Scientist: The starting design is a nanobody against a head decoration protein from Pseudomonadota, and both chains are numbered sequentially.

The target: MYAQIKTEGTYTPDALFAGETDDVVAKKIVVLGGGGVLARGAVLGKITASGKLVLSVSAANDGSEVPYAILADDDVDASGADVEAMAYFNGPFNAAALTFGDGHTAASTFDALRDKGIFLV

The starting nanobody: QVQLVETGGGLVQPGGSLRLSCTASGFTVGISIMTWYRQAPGKQRELVAVIYTDGDATNYTDSVRGRFTISRDNTKNMVYLQMNSLKPEDTAVYYCNVYANNSWGQGTQVTVSS

Backbone model:
Amino acid sequence: MYAQIKTEGTYTPDALFAGETDDVVAKKIVVLGGGGVLARGAVLGKITASGKLVLSVSAANDGSEVPYAILADDDVDASGADVEAMAYFNGPFNAAALTFGDGHTAASTFDALRDKGIFLV
Amino acid sequence: QVQLVETGGGLVQPGGSLRLSCTASGFTVGISIMTWYRQAPGKQRELVAVIYTDGDATNYTDSVRGRFTISRDNTKNMVYLQMNSLKPEDTAVYYCNVYANNSWGQGTQVTVSS
């Protein structure tokens, strides 16, 4: 099965994915307001106390320092209020298309994301 | 355009205190996740403190927990960092910012020296 996949009735994967997307799980999450605009492919962490997501920054100490999910929606404007958005919880991702918060890289986050079924290529 | 002006740095003896101030323009502090970072010579900028929009919860890097307090004054559109029990390892340029913003102010120098 090719990464560009089937011809009819199938979308060509965008630059974010690095392989088959048939088994990718996307779920609704809440992005905590006040962190600005996030792009598709942002690597999100979860604040343990609230369950709300922010861009994962390695120096955080609230749970969100651990990469958790990949933002599916583009131009998520969380500059004010909380925003509901879709995020991917597994799948094969093109590391070059991801947005990492301060202190994170594809290399430094690889194992934590792989433990969640998110594979960086 | 987001602009950030940090003030309140200076020379202080170990064990002393300073209060840093951050004046922000181009956005509203009261609805933003606000941060303090610091950068010592030859080191990468590191996150020091965060104040969240969710109930004004706060978080700190371990080396400053219990000594530093982040707060804000929404009526003045200002953020503060109260720094107590200062140590020589706290010597750095301190920057405030909004959580995801990539533009930085000049910072304010804090020097802890006997």

How does it sit?

Colleague: The structures and binding outcomes here all come from computation, not measurement. In CDR1, the binder's I33 lies against the target's L32, G33 and G34, with a backbone-to-backbone hydrogen bond to G34. In CDR2, Y52 rests on the target's L32 and I47 and hydrogen-bonds to its D62, T53 bonds to its G33 backbone, D54 forms a salt bridge with its K52, and N59 engages its N61.

In CDR3, Y99 covers the target's V54, L55 and V57 and bonds to the L55 backbone. From the framework, L47 meets the target's A59 and A60, while Y37 and the binder's own D62 hydrogen-bond to the target's D102 and N61, respectively.

Scientist: Call the best design so far the reference. How does the candidate Y52P+Y99N compare with it?

Colleague: Predicted affinity decreases sharply, and no reliable pose emerges. Both aromatic rings are gone, one from the target's L32 and I47, the other from its V54, L55 and V57. Proline and asparagine probably cover too little of that hydrophobic surface, though their effects can't be separated.

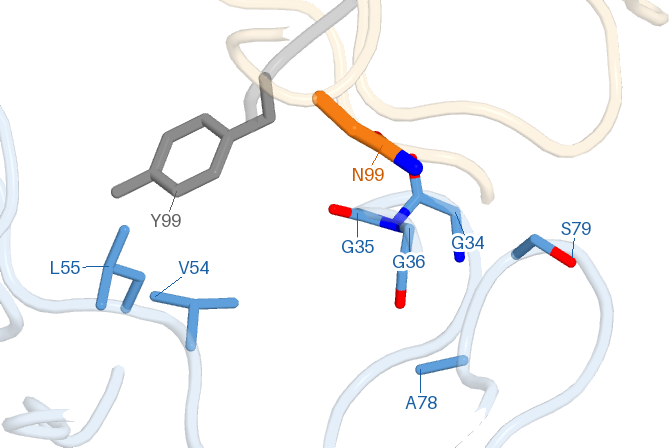
Y99N laid onto the reference's pose near the target's V54 and L55, with the old side chain gray, the new one orange and target residues blue. In every panel, a dashed line is a polar contact in that particular model; only those that persist from model to model count as bonds in the text.

Scientist: What about N102G, in CDR3?

Colleague: Predicted affinity is essentially unchanged, so the reference stays. Neither asparagine nor glycine holds a steady contact with the target here. Elsewhere, the binder's N59 stops packing against the target's N61, at no apparent cost.

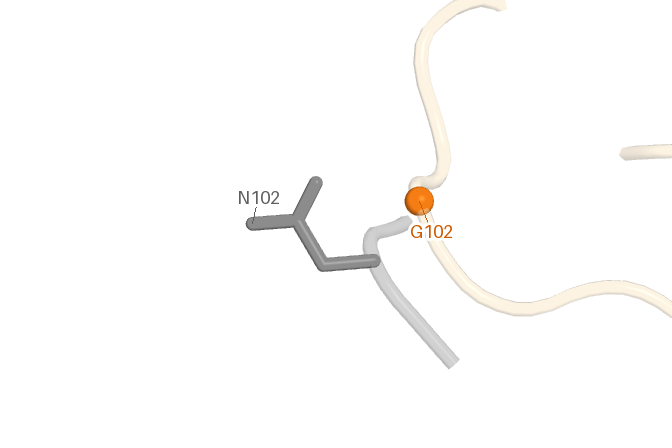
N102G, with no target residue near enough to draw.

Scientist: And I31R+Y52R, across CDR1 and CDR2?

Colleague: That is a far poorer predicted binder, with no dependable placement. The binder's I31 only grazes the target's G34, S79 and G80, so Y52 has more to lose. Arginine might pair with the target's D62, but its charged end seems ill suited to L32 and I47. Either replacement could contribute.

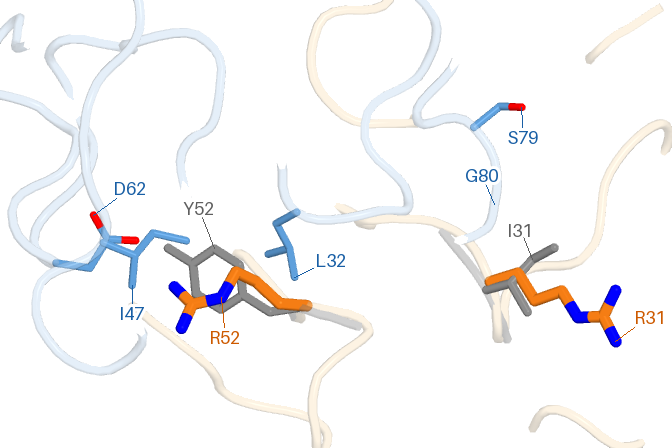
Y52R+I31R laid onto the reference's pose, beside the target's L32, I47, D62, S79 and G80.

Scientist: What does Y52Q do alone?

Colleague: It is expected to hurt badly, and this one replacement is enough to leave the pose uncertain. Glutamine can donate a hydrogen bond, as tyrosine does to the target's D62, but has no ring to lay against L32 and I47. Hydrogen-bonding ability alone appears insufficient.

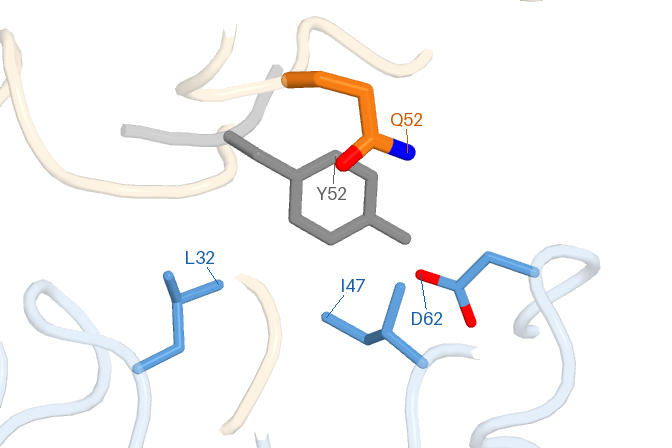
Y52Q with the target's L32, I47 and D62.

Scientist: Take I33M+Y52V+N59S.

Colleague: By the score it is far inferior, and the complex can't be modelled with confidence. It alters the binder's fit against the target's L32–G34 loop, removes the tyrosine that reaches D62, and shortens the side chain facing N61. With three contact points changed, the loss can't be assigned to one.

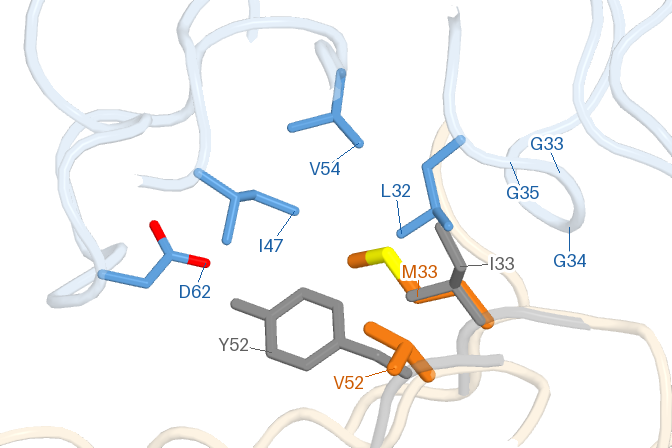
I33M+Y52V laid onto the reference's pose, with the target's L32, G33, G34, I47 and D62.

Scientist: How does Y99W fare?

Colleague: Predicted affinity increases greatly, and this becomes the reference. Tryptophan keeps the hydrogen bond to the target's L55 backbone and the packing on V54 and V57, while trading packing on L55 for A60. The binder's N59 also stops packing on the target's N61. The larger ring system plausibly fits this hydrophobic patch more fully without giving up the polar anchor.

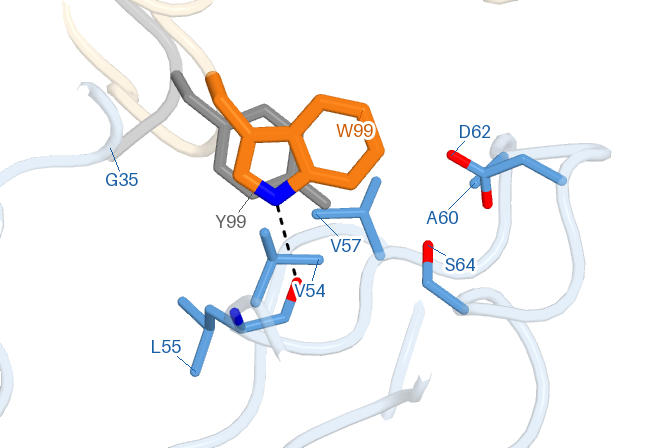
Y99W among the target's V54, L55, V57 and A60.

Scientist: With W99 in place, what about I31T+S32T+N59H?

Colleague: It is a better predicted binder, and all three replacements carry forward. Histidine keeps asparagine's hydrogen bonds to the target's N61, including the one to its backbone, and adds packing on N61 and D62. The binder's T61 gains a bond to that N61, while its Y60 loses a backbone bond there and its L47 leaves the target's A59.

In CDR1, T31 only brushes the target where isoleucine packed on G80, and position 32 still just grazes G34. Histidine's ring is a plausible source of the gain, but no candidate isolates it.

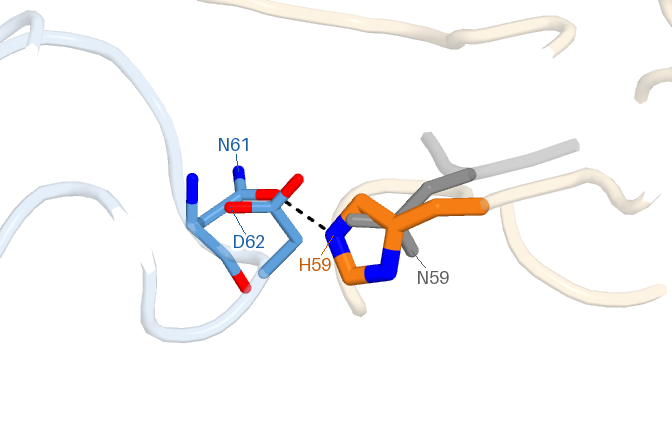
N59H against the target's N61 and D62.

Scientist: What happens with I33F+H59S?

Colleague: Predicted affinity decreases steeply, and no convincing pose remains. Phenylalanine may be too bulky where the binder's backbone closely approaches the target's G34. Serine is probably too short to reproduce histidine's contacts with the target's N61 and D62. Either or both could be responsible.

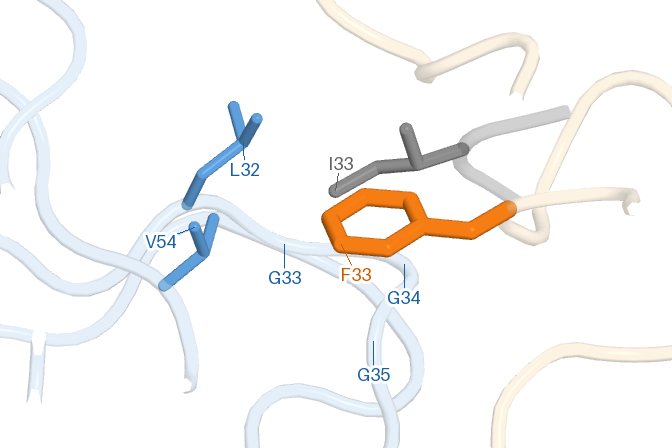
I33F beside the target's L32, G33, G34 and V54.

Scientist: And Y52I by itself?

Colleague: It is far inferior by the score, without a trustworthy pose. Isoleucine is hydrophobic, like the target's L32 and I47, but it is shorter than tyrosine and its side chain can't hydrogen-bond to D62. Together with Y52Q, this suggests the position needs both a broad nonpolar face and a polar tip.

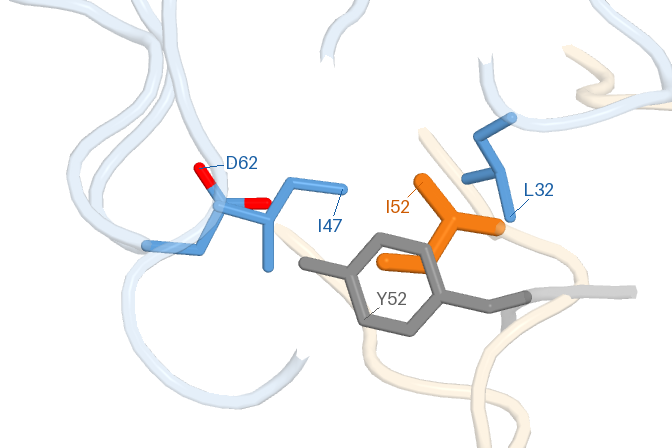
Y52I with the target's L32, I47 and D62.

Scientist: What does T28S do in CDR1?

Colleague: It is expected neither to help nor to hurt, and the reference keeps threonine. Neither side chain makes a lasting contact with the target, so dropping a methyl group probably matters little.

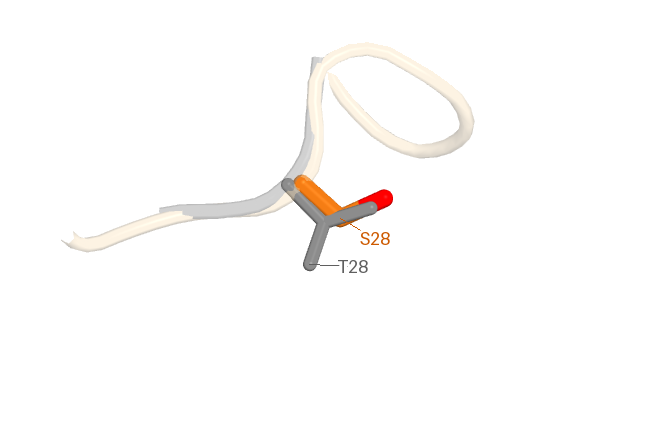
T28S, with no target residue within drawing range.

Scientist: How about I33L+D54N?

Colleague: That makes a much poorer predicted binder, whose position on the target is unresolved. Both replacements preserve size, but asparagine lacks the charge for D54's salt bridge with the target's K52. Leucine branches farther from the backbone than isoleucine, which may disturb the fit against the target's L32–G34 loop. Their shares are unknown.

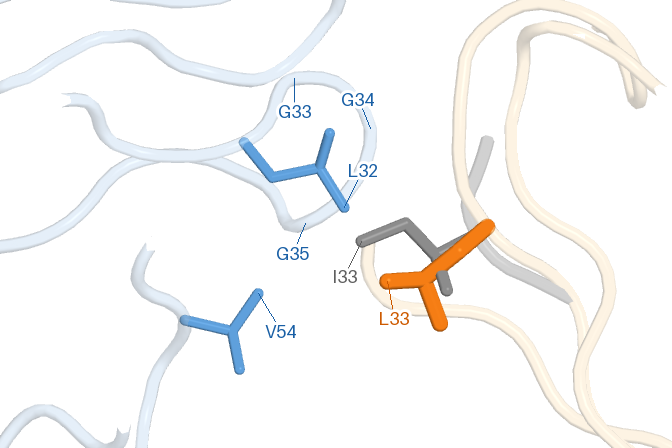
I33L laid onto the reference's pose, near the target's L32, G33 and G34.

Scientist: What about A100R, next to the binder's W99?

Colleague: Predicted affinity decreases by a wide margin. Alanine simply packs on the target's L55. Arginine keeps that contact, reaches L38 and hydrogen-bonds to the V37 backbone, so the contacts don't explain the loss. Perhaps fitting a long, charged side chain against nonpolar residues costs more than it returns.

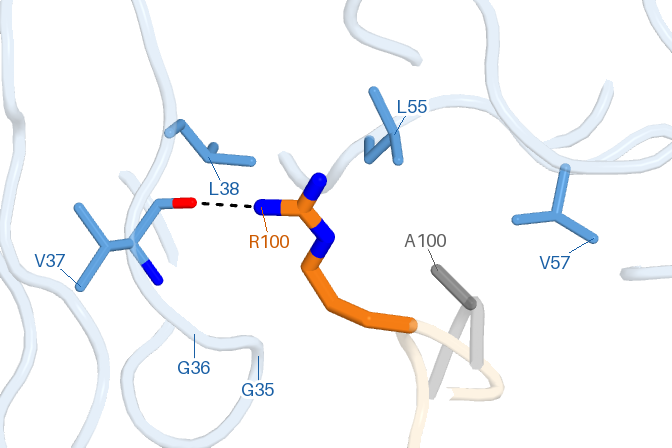
A100R beside the target's V37, L38 and L55.

Scientist: And T53S+W99L?

Colleague: The pair is expected to hurt severely, and it yields no credible pose. Serine keeps a hydroxyl but drops a methyl where threonine bonds to and packs on the target's G33. Leucine offers less surface than tryptophan to the target's V54, V57 and A60, and has no side-chain donor for the L55 backbone. That looks the larger disruption, though it isn't isolated.

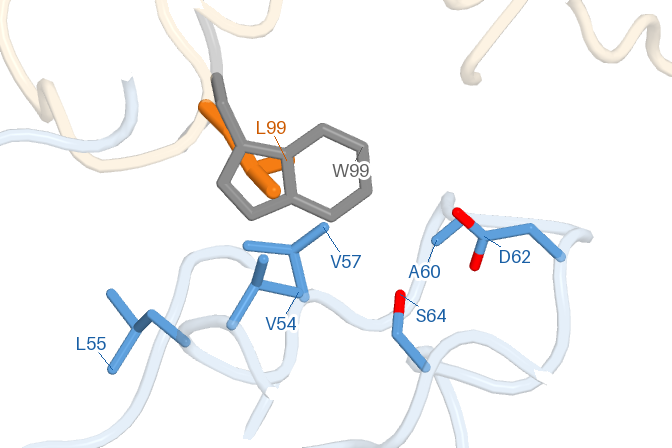
W99L among the target's V54, L55, V57 and A60.

Scientist: Where does Y52E+W99V land?

Colleague: Far below the reference in predicted affinity, with no settled pose. Glutamate would bring negative charge toward the target's acidic D62, and valine is probably too small to span its V54, V57 and A60. Both aromatic anchors go together, so neither can be singled out.

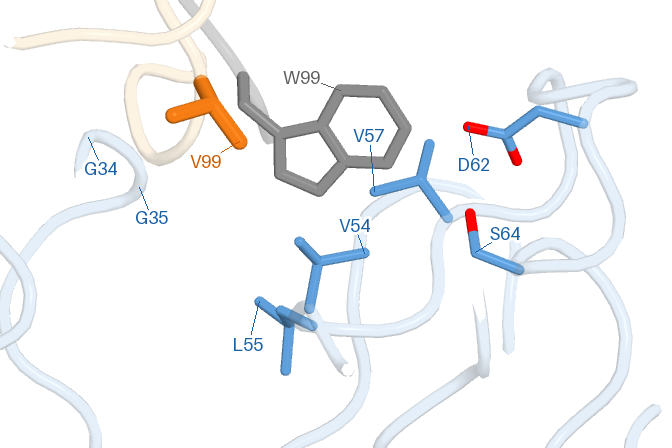
W99V laid onto the reference's pose, near the target's V54, L55 and V57.

Scientist: Consider T31S+T32G+D54R.

Colleague: This candidate is markedly inferior by the score and can't be placed reliably. The binder's D54 rests on the target's L32 and pairs with its K52, so arginine likely turns attraction into repulsion. The two threonines touch the target only lightly, but glycine could also loosen CDR1.

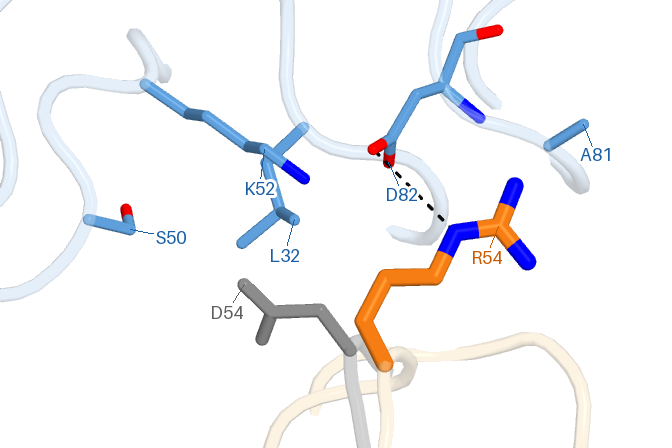
D54R near the target's L32 and K52.

Scientist: What comes of T31E+T53G+W99Y?

Colleague: It is a much poorer predicted binder, though it keeps a pose. Tyrosine retains the target's V54, V57 and L55 backbone and adds a hydrogen bond to S64, but misses A60. Glycine gives up the bond to the target's G33, and E31 only skims the surface. The binder's Y37 gains packing on the target's A59, while its A100 leaves L55. Undoing Y99W probably explains part of the drop, and T53G may add to it.

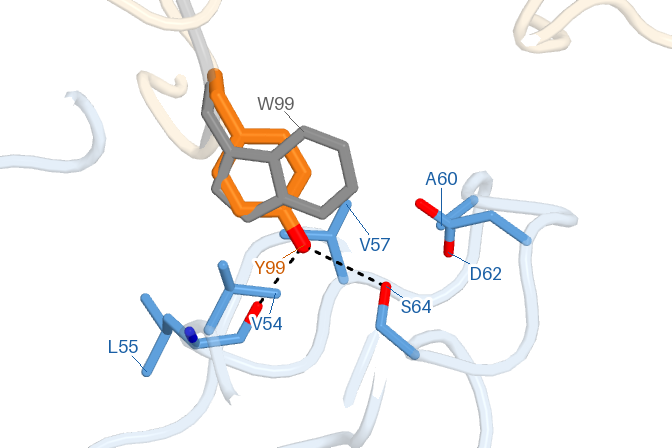
W99Y with the target's V54, L55, V57, A60 and S64.

Scientist: And T31W+I33K+Y52F?

Colleague: Predicted affinity decreases heavily, with the pose left in doubt. Tryptophan adds bulk at the interface's edge, lysine brings charge to the target's L32–G34 loop, and phenylalanine lacks the hydroxyl that bonds to the target's D62. With all three present, this doesn't show whether phenylalanine alone would be tolerated.

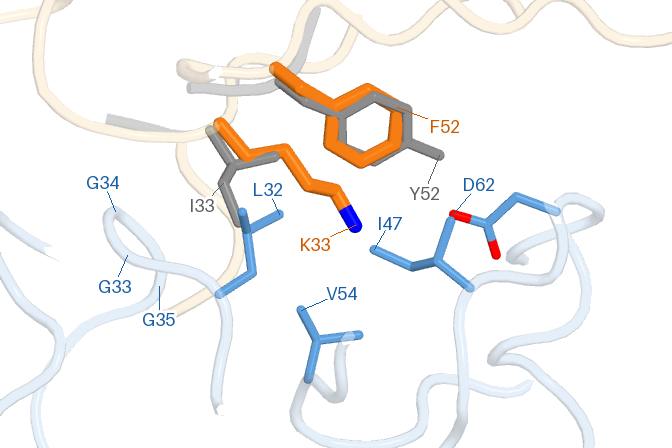
I33K+Y52F laid onto the reference's pose, with the target's L32, G33, G34, I47 and D62.

Scientist: How does T28S+A100T compare?

Colleague: It is superior by the score and becomes the reference. S28 stays clear of the target, and T28S alone is neutral, which points to A100T. Threonine only brushes the target's G35, L55 and D102, whereas alanine packs on L55. However, the binder's N101 now packs on and hydrogen-bonds to the target's D102, and its Y37 gains A59, although its I33 stops packing on G33. The benefit may be indirect, through a small shift in CDR3.

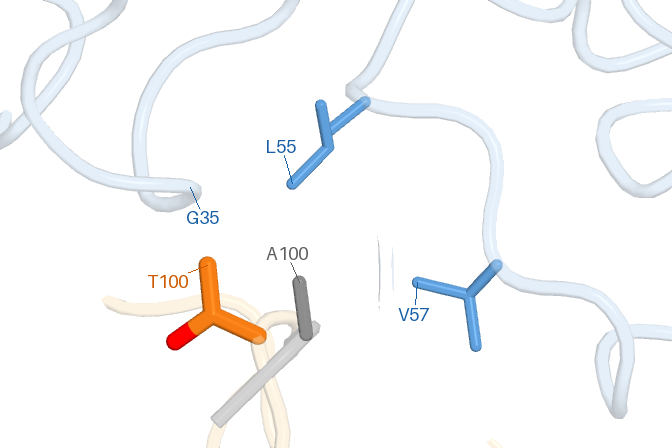
A100T near the target's G35, L55 and V57.

Scientist: Which design is best overall?

Colleague: That one, carrying T28S+I31T+S32T+N59H+Y99W+A100T. It is a far better predicted binder than the starting design, and its interface is modelled with confidence.

Its sequence: QVQLVETGGGLVQPGGSLRLSCTASGFSVGTTIMTWYRQAPGKQRELVAVIYTDGDATHYTDSVRGRFTISRDNTKNMVYLQMNSLKPEDTAVYYCNVWTNNSWGQGTQVTVSS

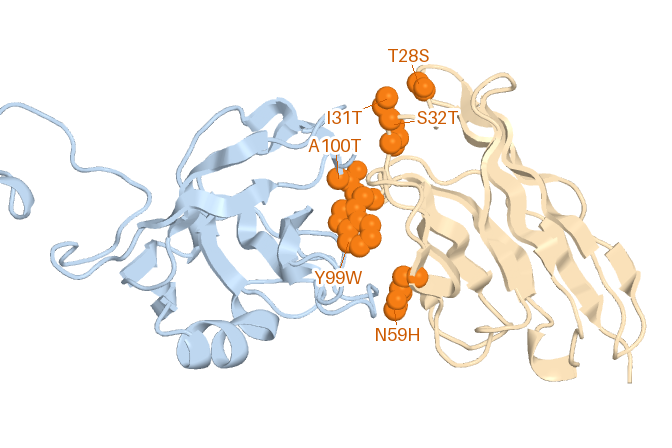
The whole final complex, with the target pale blue, the binder pale orange and the side chains that differ from the start as orange spheres.

Scientist: So what does this target want from a binder?

Colleague: The predictions favor two aromatic anchors that also donate hydrogen bonds. Tryptophan at binder position 99 covers the target's V54, V57 and A60 and bonds to its L55 backbone. Tyrosine at 52 links the target's L32 and I47 with its D62.

Around them, they favor I33 fitted to the target's L32–G34 loop, T53 bonding to its G33, a negative charge at 54 facing its K52, and histidine at 59 against its N61, though the evidence for these comes from combined replacements. A small residue at 100, threonine by preference, accompanies the binder's N101 reaching the target's D102. The replacements tried at binder positions 28 and 102 make little difference alone.

They disfavor removing either aromatic anchor, placing arginine at 100 and, less certainly, reshaping position 33 or removing the negative charge at 54.